# Tuning a minibinder against a DUF3368 domain-containing protein

The target is a bacterial DUF3368 domain-containing protein: MPEGCVVDTSCLIVLDKVGLLSLLCEVYKVIYLPKSVVKEFGENLLPKCIRVIEVSSPLVRIFTDELNLGLGEAETIAYAYEQGMEAVIDDAKARKVAQKLSVKLTGTIGILIKAEKKGVIESSYQVVLKLKETGFRVSDDIVGKLKEK

The starting minibinder: NNFGERFRRIFFEPDEDPTSAQAILKRIFLGLAREAGVSPEEVLQEQVEEEGGDPDDEEEQFFRAIPRVIPRLLRLRRAARAQ

Backbone model:
């Protein structure tokens, strides 16, 4: 079981829509949430492995003001960068910024793949099909790879 | 000062693609230097001199140095606020 990651709001919303929010605690020992992410998502019924953190890095303001990222994304990237921690981010623009800082990245689909490998869920492909019905964007290439296993 | 002219050419001319890797790194670097209250040119020059890379690849030399400068700027910002 990996030690921990910092998670942006989009992953929480997406997993909650399919009733898999508790999955985060099955894949990671600790989930770090910036305070802005908790405020945006809501405090009720957070999984037990959640730790709320405050992010005070000057990177946050640069990411929001210069690179036009959302506050949750900015705090997630900044915390992941300064702590040497994996970030869970789905937004393409935010992922590009994290990549240029060499932040270790995954996304909601990456979590589903890890959960499937651990036997926590039967099929990441089937979960992704359900997510597509809720409006979650995923490339046909990725869907094809999940279908093939 | 040849370094200063090269710095201005690379960092103060508009980027054709503001979403490029170089444009992103430039904005982070310049923003952090501003937050730390230090000269971005001087900090970059010090880092480039420490690395001792090929001077004929000016742009590559500068952009290779930026990821190493970012932690330094964060430390300088924290030190300045502690005073």
């Amino acid at each position: 079981m990996p030690e921990g990651c910092v998670v942006d709001t989009s992953c929480l919303i997406v997993l909650d829509k399919v009733g898999l929010l508790s999955l985060l605690c099955e894949v990671y020992k600790v989930i770090y949430l910036p305070k802005s992410v908790v405020k945006e998502f809501g405090e009720n019924l957070l999984p037990k492995c959640i730790r709320v953190i405050e992010v005070s890095s000057p990177l946050v303001r640069i990411f929001t003001d210069e690179l036009n990222l959302g506050l949750g994304e900015a705090e997630t990237i900044a915390y992941a960068y300064e702590q040497g921690m994996e970030a869970v981010i789905d937004d393409a623009k935010a992922r590009k910024v994290a990549q240029k800082l060499s932040v270790k990245l995954t996304g909601t689909i990456g979590i589903l793949i890890k959960a499937e490998k651990k036997g926590v869920i039967e099929s990441s492909y089937q979960v992704v099909l359900k997510l597509k019905e809720t409006g979650f964007r995923v490339s046909d290439d990725i869907v094809g790879k999940l279908k093939e296993k | 000062n040849n370094f200063g002219e090269r710095f201005r050419r690379i960092f103060f001319e508009p980027d054709e693609d503001p979403t490029s890797a170089q444009a992103i790194l430039k904005r982070i670097f310049l923003g952090l230097a501003r937050e730390a209250g230090v000269s971005p040119e001087e900090v970059l020059q010090e880092q480039v001199e420490e690395e001792g890379g090929d001077p004929d690849d000016e742009e590559e030399q500068f952009f290779r140095a930026i990821p190493r400068v970012i932690p330094r700027l964060l430390r300088l910002r924290r030190a300045a606020r502690a005073q």

All structures and outcomes here are computed predictions, and none has been confirmed by experiment.

## 1. G31S and V48I

Would swapping the starting design for the G31S, V48I candidate improve binding?

Prediction: No, a setback. In binder helix 2, G31 only grazes target I62. Serine rests against it and hydrogen-bonds to target E66, but binder E35 loses touch with target P58. Position 48, in helix 3, makes no lasting contact either way. A new hydrogen bond does not guarantee a gain, and the starting design remains the current lead.

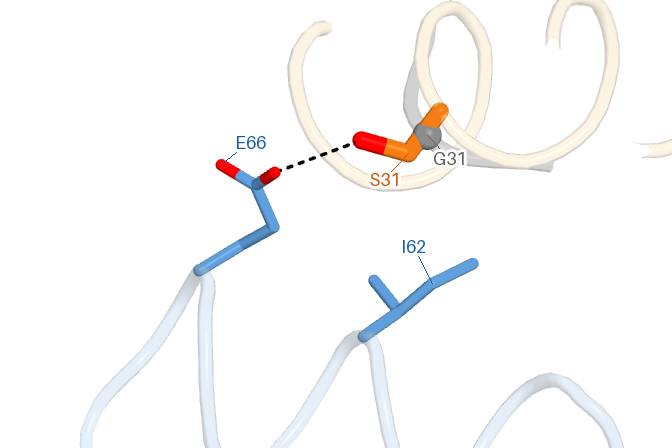
G31S beside target I62 and E66, with the old side chain gray, the new one orange and target residues blue. Only one of the repeated predictions is pictured each time, with dashes for its possible hydrogen bonds; the discussion ignores those that don't recur across predictions.

## 2. I70K and R78K

Do I70K and R78K raise, lower or preserve binding?

Prediction: They lower it sharply. In binder helix 4, I70 lies against target Y81, and R78 forms a salt bridge with target E82. K70 touches Y81 and E82, but K78 loses the bridge despite keeping its charge, perhaps because lysine has less reach than arginine. The binder also shifts, weakening its hold on target P58, L67 and K96. Neither mutation is kept.

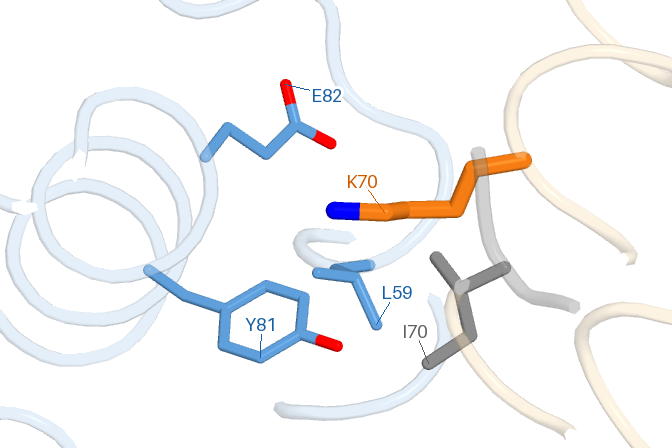
I70K near target L59, Y81 and E82, with the old binder laid onto the new pose.

## 3. A21D

What does A21D do to complex formation?

Prediction: Complex formation is favoured. A21, in binder helix 2, simply rests against target K100. Aspartate keeps that contact and adds salt bridges to target K96 and K100. A negative charge likely suits this lysine-rich patch, and the candidate becomes the current lead.

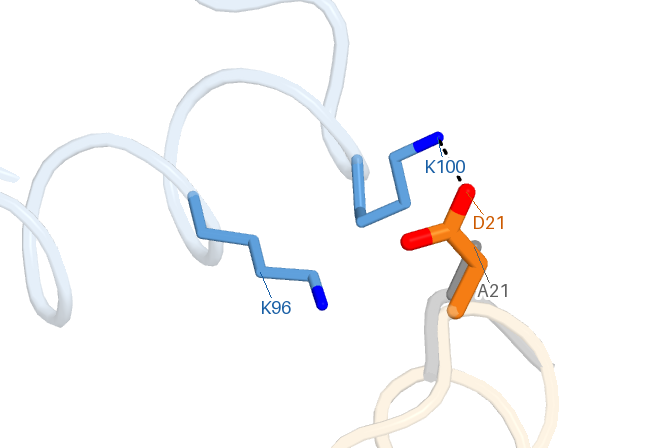
A21D with target K96 and K100.

## 4. D21W and E35Q

Might D21W and E35Q make this a weaker binder?

Prediction: Yes, much weaker. Tryptophan still touches target K100 but cannot pair with the lysines' charges. In the current lead, helix 2 residue E35 bridges to target R61 and touches P58; glutamine meets P58 and I62 but gives up the bridge. Lost charge pairing plausibly explains the drop, though each mutation's share is unknown. Both are discarded.

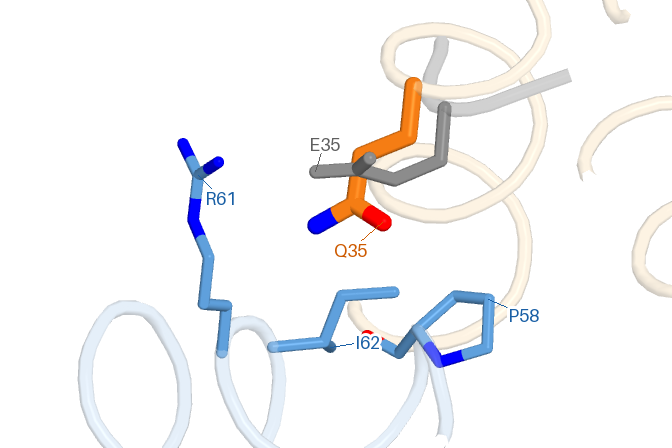
E35Q with target P58, R61 and I62.

## 5. L32Y and P67V

Should L32Y with P67V count as a gain-of-binding candidate?

Prediction: No, it loses heavily. L32, in binder helix 2, nestles among target P58, L59 and I62. The larger tyrosine leaves I62, reaches target Y81 and hydrogen-bonds to E82. In helix 4, valine loses the faint touch binder P67 had with Y81. The binder moves, gaining some contacts but letting go of target K96, which suggests tyrosine is hard to accommodate. The current lead stands.

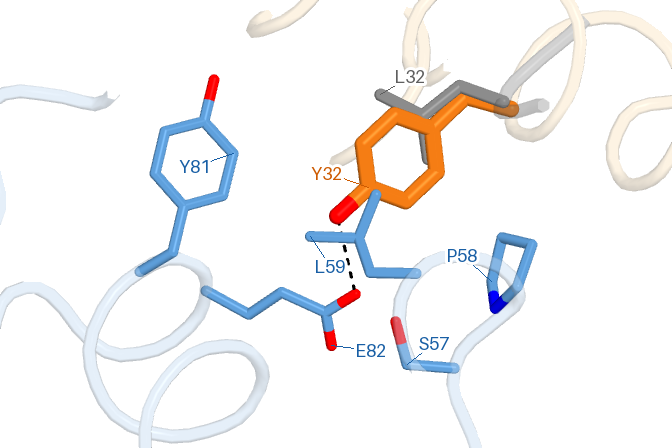
L32Y near target S57, P58, L59, Y81 and E82, with the old binder laid onto the new pose.

## 6. I24R

Would replacing the current lead with the I24R candidate improve binding?

Prediction: No, a major setback. I24, in binder helix 2, lies against target L67, K96 and K100. With arginine there, the binder cannot be reliably placed. A long, positive side chain probably both spoils the hydrophobic fit and repels the lysines. Isoleucine stays.

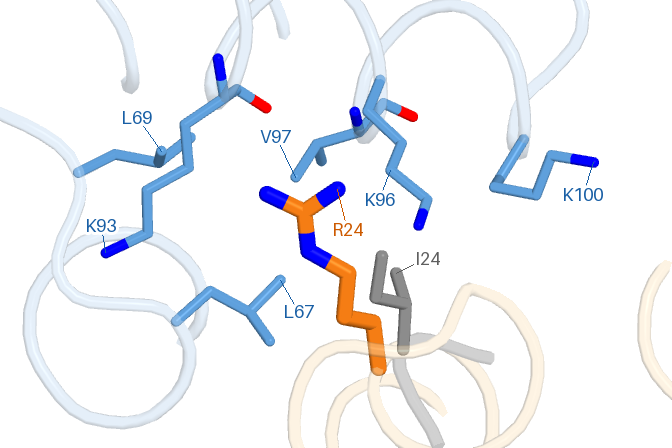
I24R laid onto the earlier pose, near target L67, L69, K93, K96, V97 and K100.

## 7. E16P

Does E16P raise, lower or preserve binding?

Prediction: It preserves it. Position 16 sits in a binder loop, and neither residue makes lasting contact with the target. The loop seems to tolerate proline's rigidity without profiting from it, so E16 is retained.

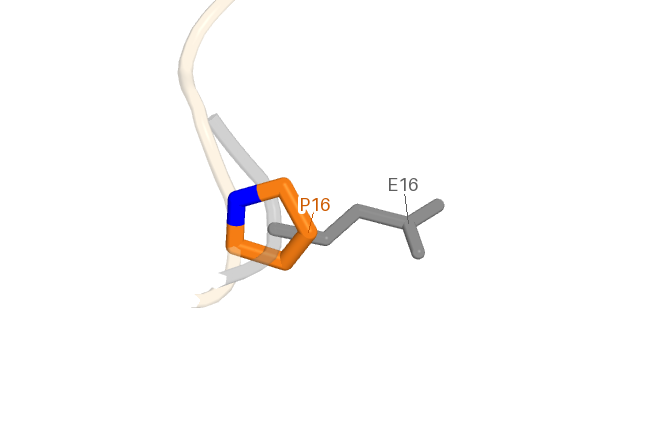
E16P, with no target residue close enough to draw.

## 8. I28S and R34K

How do I28S and R34K affect complex formation?

Prediction: It is strongly disfavoured. In binder helix 2, I28 fills a hydrophobic patch of target F63, L67 and L101, while R34 bridges to target E66. The candidate has no dependable binding position. Small, polar serine would leave the patch poorly covered, although lysine may contribute too. Neither is adopted.

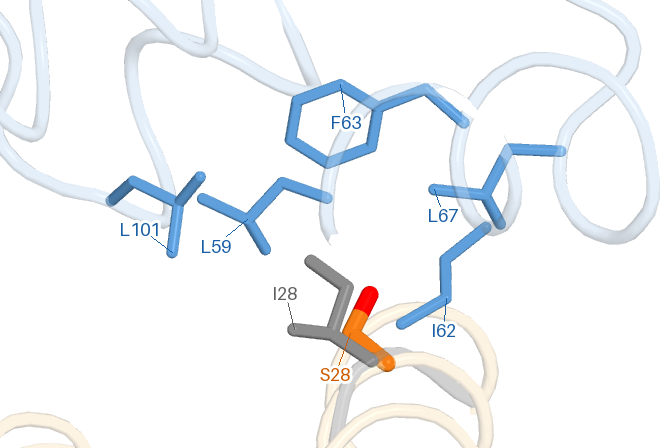
I28S laid onto the earlier pose, near target L59, I62, F63, L67 and L101.

## 9. E35D and L74K

Could E35D and L74K weaken this binder?

Prediction: Yes, considerably. The shorter D35 still touches target P58 but no longer bridges to R61. L74, in binder helix 4, contacts target P58, L59, Y81 and E82; lysine gains a salt bridge to E82 but abandons P58 and L59. The new charge pair apparently cannot cover these combined losses, and the current lead holds.

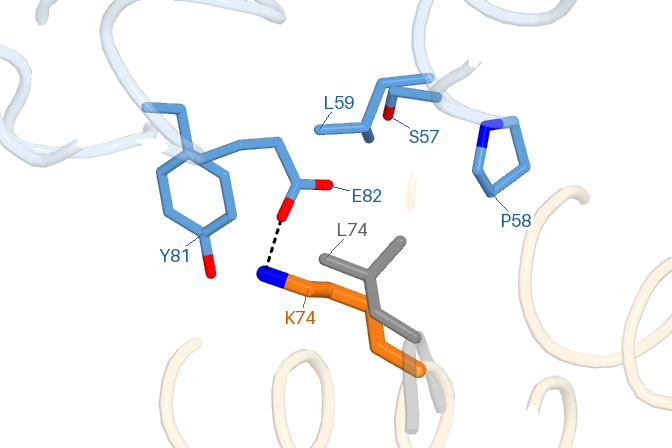
L74K with target S57, P58, L59, Y81 and E82.

## 10. Q45R

Is Q45R a gain-of-binding mutation?

Prediction: No, binding is neutral. Neither glutamine nor arginine engages the target from this spot in binder helix 3. Binder I24 picks up a contact with target V97, to no clear benefit. Q45 stays.

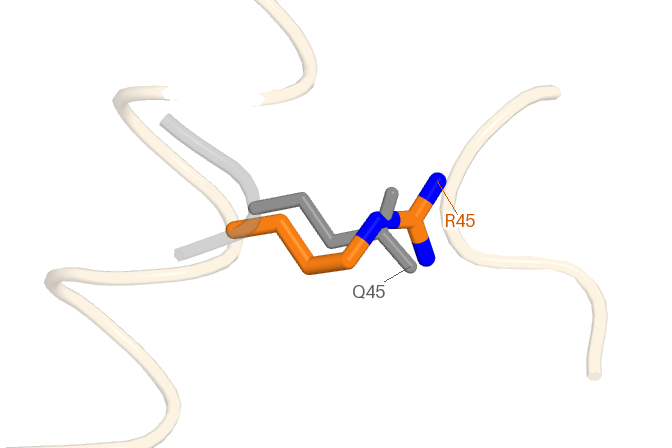
Q45R, with no target residue within drawing range.

## 11. L32D and R77K

Would switching to the L32D, R77K candidate improve binding?

Prediction: No, a severe setback. Binder L32 normally covers target P58, L59 and I62, and R77, in helix 4, leans on P58. After the mutations, the docking is uncertain. Placing a charge against that nonpolar surface is a likely cause, though R77K is not tested separately. Both are dropped.

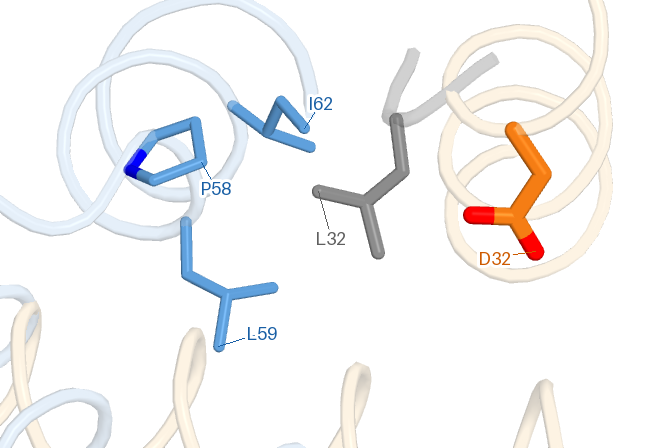
L32D laid onto the earlier pose, near target P58, L59 and I62.

## 12. D21R and L74N

Do D21R and L74N raise, lower or preserve binding?

Prediction: They lower it greatly. No trustworthy complex emerges. Arginine puts a positive charge where D21 paired with target K96 and K100, and polar asparagine replaces the leucine that met target P58, L59 and Y81. Either could be damaging, and the current lead is unchanged.

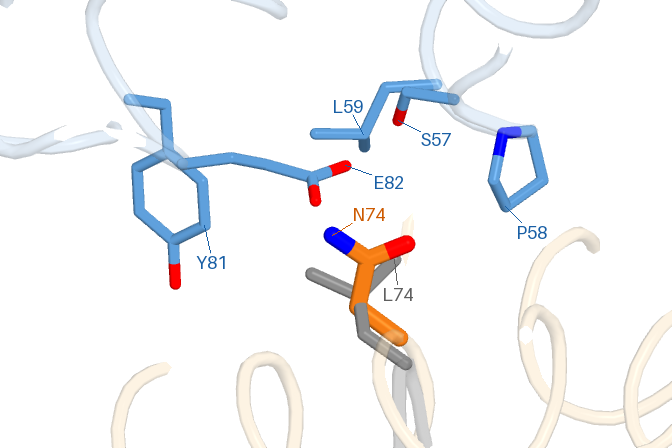
L74N laid onto the earlier pose, near target S57, P58, L59, Y81 and E82.

## 13. D21Y and R77L

What happens to complex formation with D21Y and R77L?

Prediction: It is disfavoured. Y21 touches target K100 and hydrogen-bonds to Q99, but forfeits aspartate's salt bridges. L77 contacts target P58 as arginine did, while binder L32 and E35 slip away from that proline. The result fits a preference for an acid at position 21 without isolating it. The candidate is set aside.

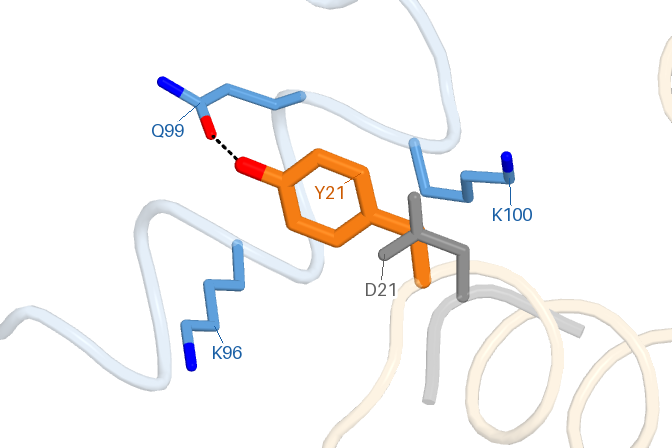
D21Y with target K96, Q99 and K100.

## 14. T19E

Might T19E leave the binder weaker?

Prediction: Not weaker, just equivalent. This binder loop residue hydrogen-bonds to target K96 through its backbone, which glutamate does equally well. The added charge finds no salt bridge, and binder I24 loses contact with target K100 at no evident cost. T19 remains.

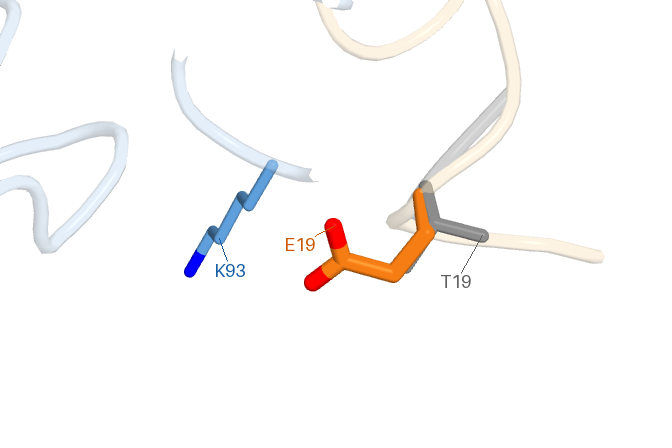
T19E near target K93.

## 15. L25P and R27L

Does the L25P, R27L candidate gain binding?

Prediction: No, it loses binding. Both positions lie in binder helix 2. Proline keeps L25's contact with target K100 but tends to strain helices. Leucine keeps R27's contact with target L67 but cannot hydrogen-bond to the backbone of target E66. Either might explain the decline, and neither is carried forward.

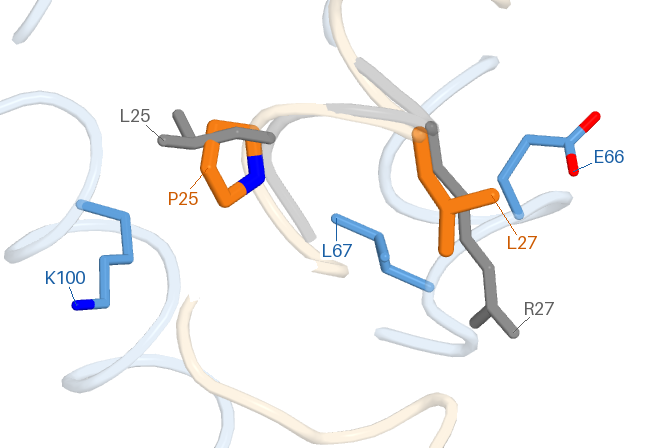
R27L and L25P with target E66, L67 and K100.

## 16. I28W and R34K

Would trading the current lead for the I28W, R34K candidate improve binding?

Prediction: No, a large setback. The binder finds no convincing placement. Tryptophan is hydrophobic but may be too bulky for I28's niche at target F63, L67 and L101. However, R34K also accompanies I28S, so disturbing the bridge to target E66 could underlie both losses. I28 and R34 stay.

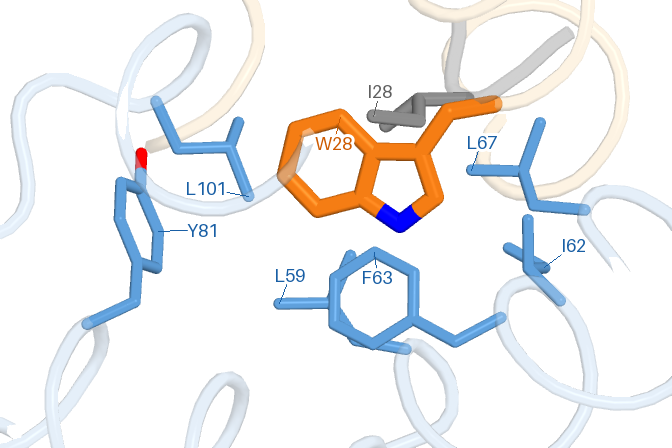
I28W laid onto the earlier pose, near target L59, I62, F63, L67, Y81 and L101.

## 17. P71L and R78Y

Do P71L and R78Y raise, lower or preserve binding?

Prediction: They lower it steeply. In binder helix 4, leucine sits against target Y81, which P71 merely brushes. Tyrosine touches and hydrogen-bonds to target E82, replacing R78's salt bridge. As with R78K, losing that bridge coincides with a large drop, though both results involve a second mutation. The current lead stays.

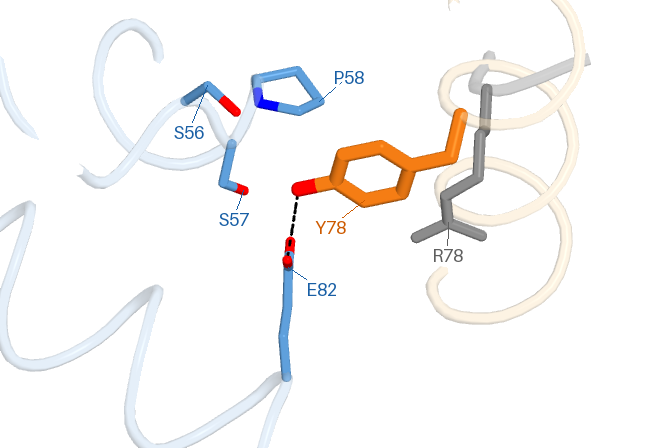
R78Y with target S56, S57, P58 and E82.

## 18. F12D and R77Y

How does complex formation respond to F12D and R77Y?

Prediction: It is favoured. Position 12, in binder helix 1, has no lasting target contact before or after. Y77 lies against target P58 as arginine did, and binder I24 gains target V97, a contact also seen in candidates that do not improve. Aromatic rings often sit well against proline, but the contacts do not settle which mutation helps. Both enter the current lead.

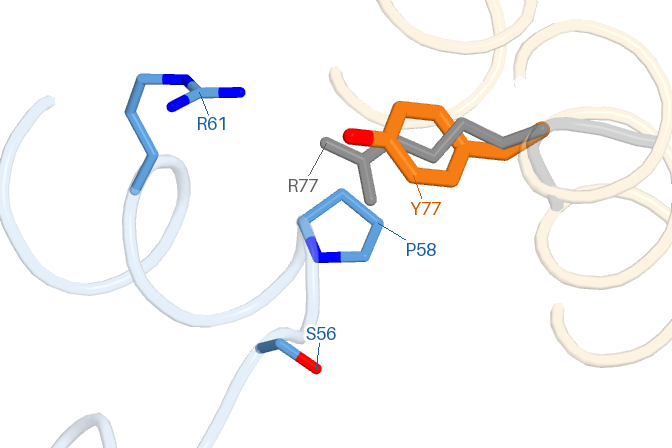
R77Y with target S56, P58 and R61.

## 19. E16P

Might E16P weaken the binder now that it carries D12 and Y77?

Prediction: Not weaker, simply equivalent. The loop position still does not engage the target, and a new contact between binder I24 and target L67 makes little difference. E16 is kept.

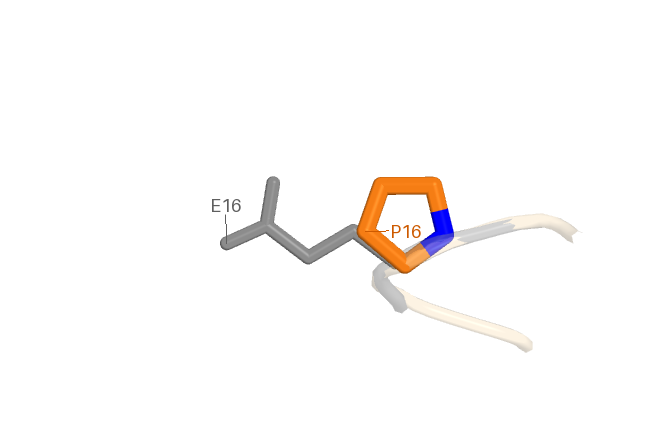
E16P in the updated binder, with no target residue near enough to show.

## The resulting design

Candidate 18 is the best overall, carrying F12D, A21D and R77Y. It is predicted to bind better than the starting design, with a confidently modelled interface.

Its sequence: NNFGERFRRIFDEPDEDPTSDQAILKRIFLGLAREAGVSPEEVLQEQVEEEGGDPDDEEEQFFRAIPRVIPRLLRLYRAARAQ

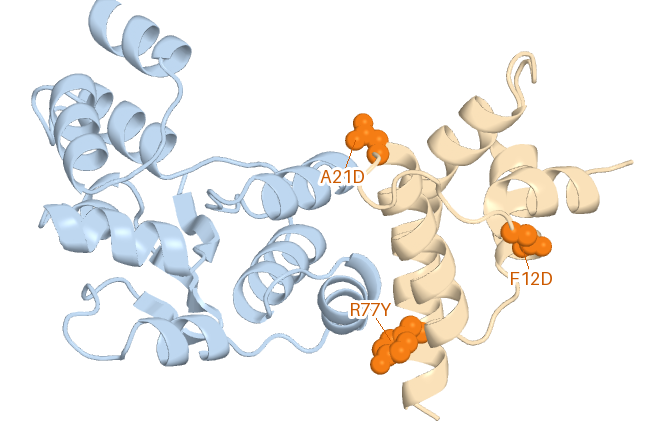
The final complex, with the target pale blue, the binder pale orange and side chains that differ from the start as orange spheres.

## What this target wants

The predictions favour hydrophobic contacts from binder helices 2 and 4, bordered by matched charges. Medium-sized aliphatic side chains appear to suit the centre: I24 against target K96, V97 and K100; I28 against F63, L67 and L101; L32 against P58, L59 and I62; and I70 and L74 around Y81. Tyrosine at binder position 77, beside target P58, belongs to the best combination.

At the edges, the predictions favour aspartate at binder position 21 for target K96 and K100, glutamate at 35 for target R61, and arginines at 34 and 78 for target E66 and E82. Mutations at binder positions 16, 19 and 45 make little predicted difference.

The modelled results argue against charged, polar or oversized residues in the hydrophobic centre, proline within helix 2, and shortening or neutralising the salt-bridging side chains. Only the A21D gain and the I24R loss are tied to single mutations, so the other preferences are more tentative.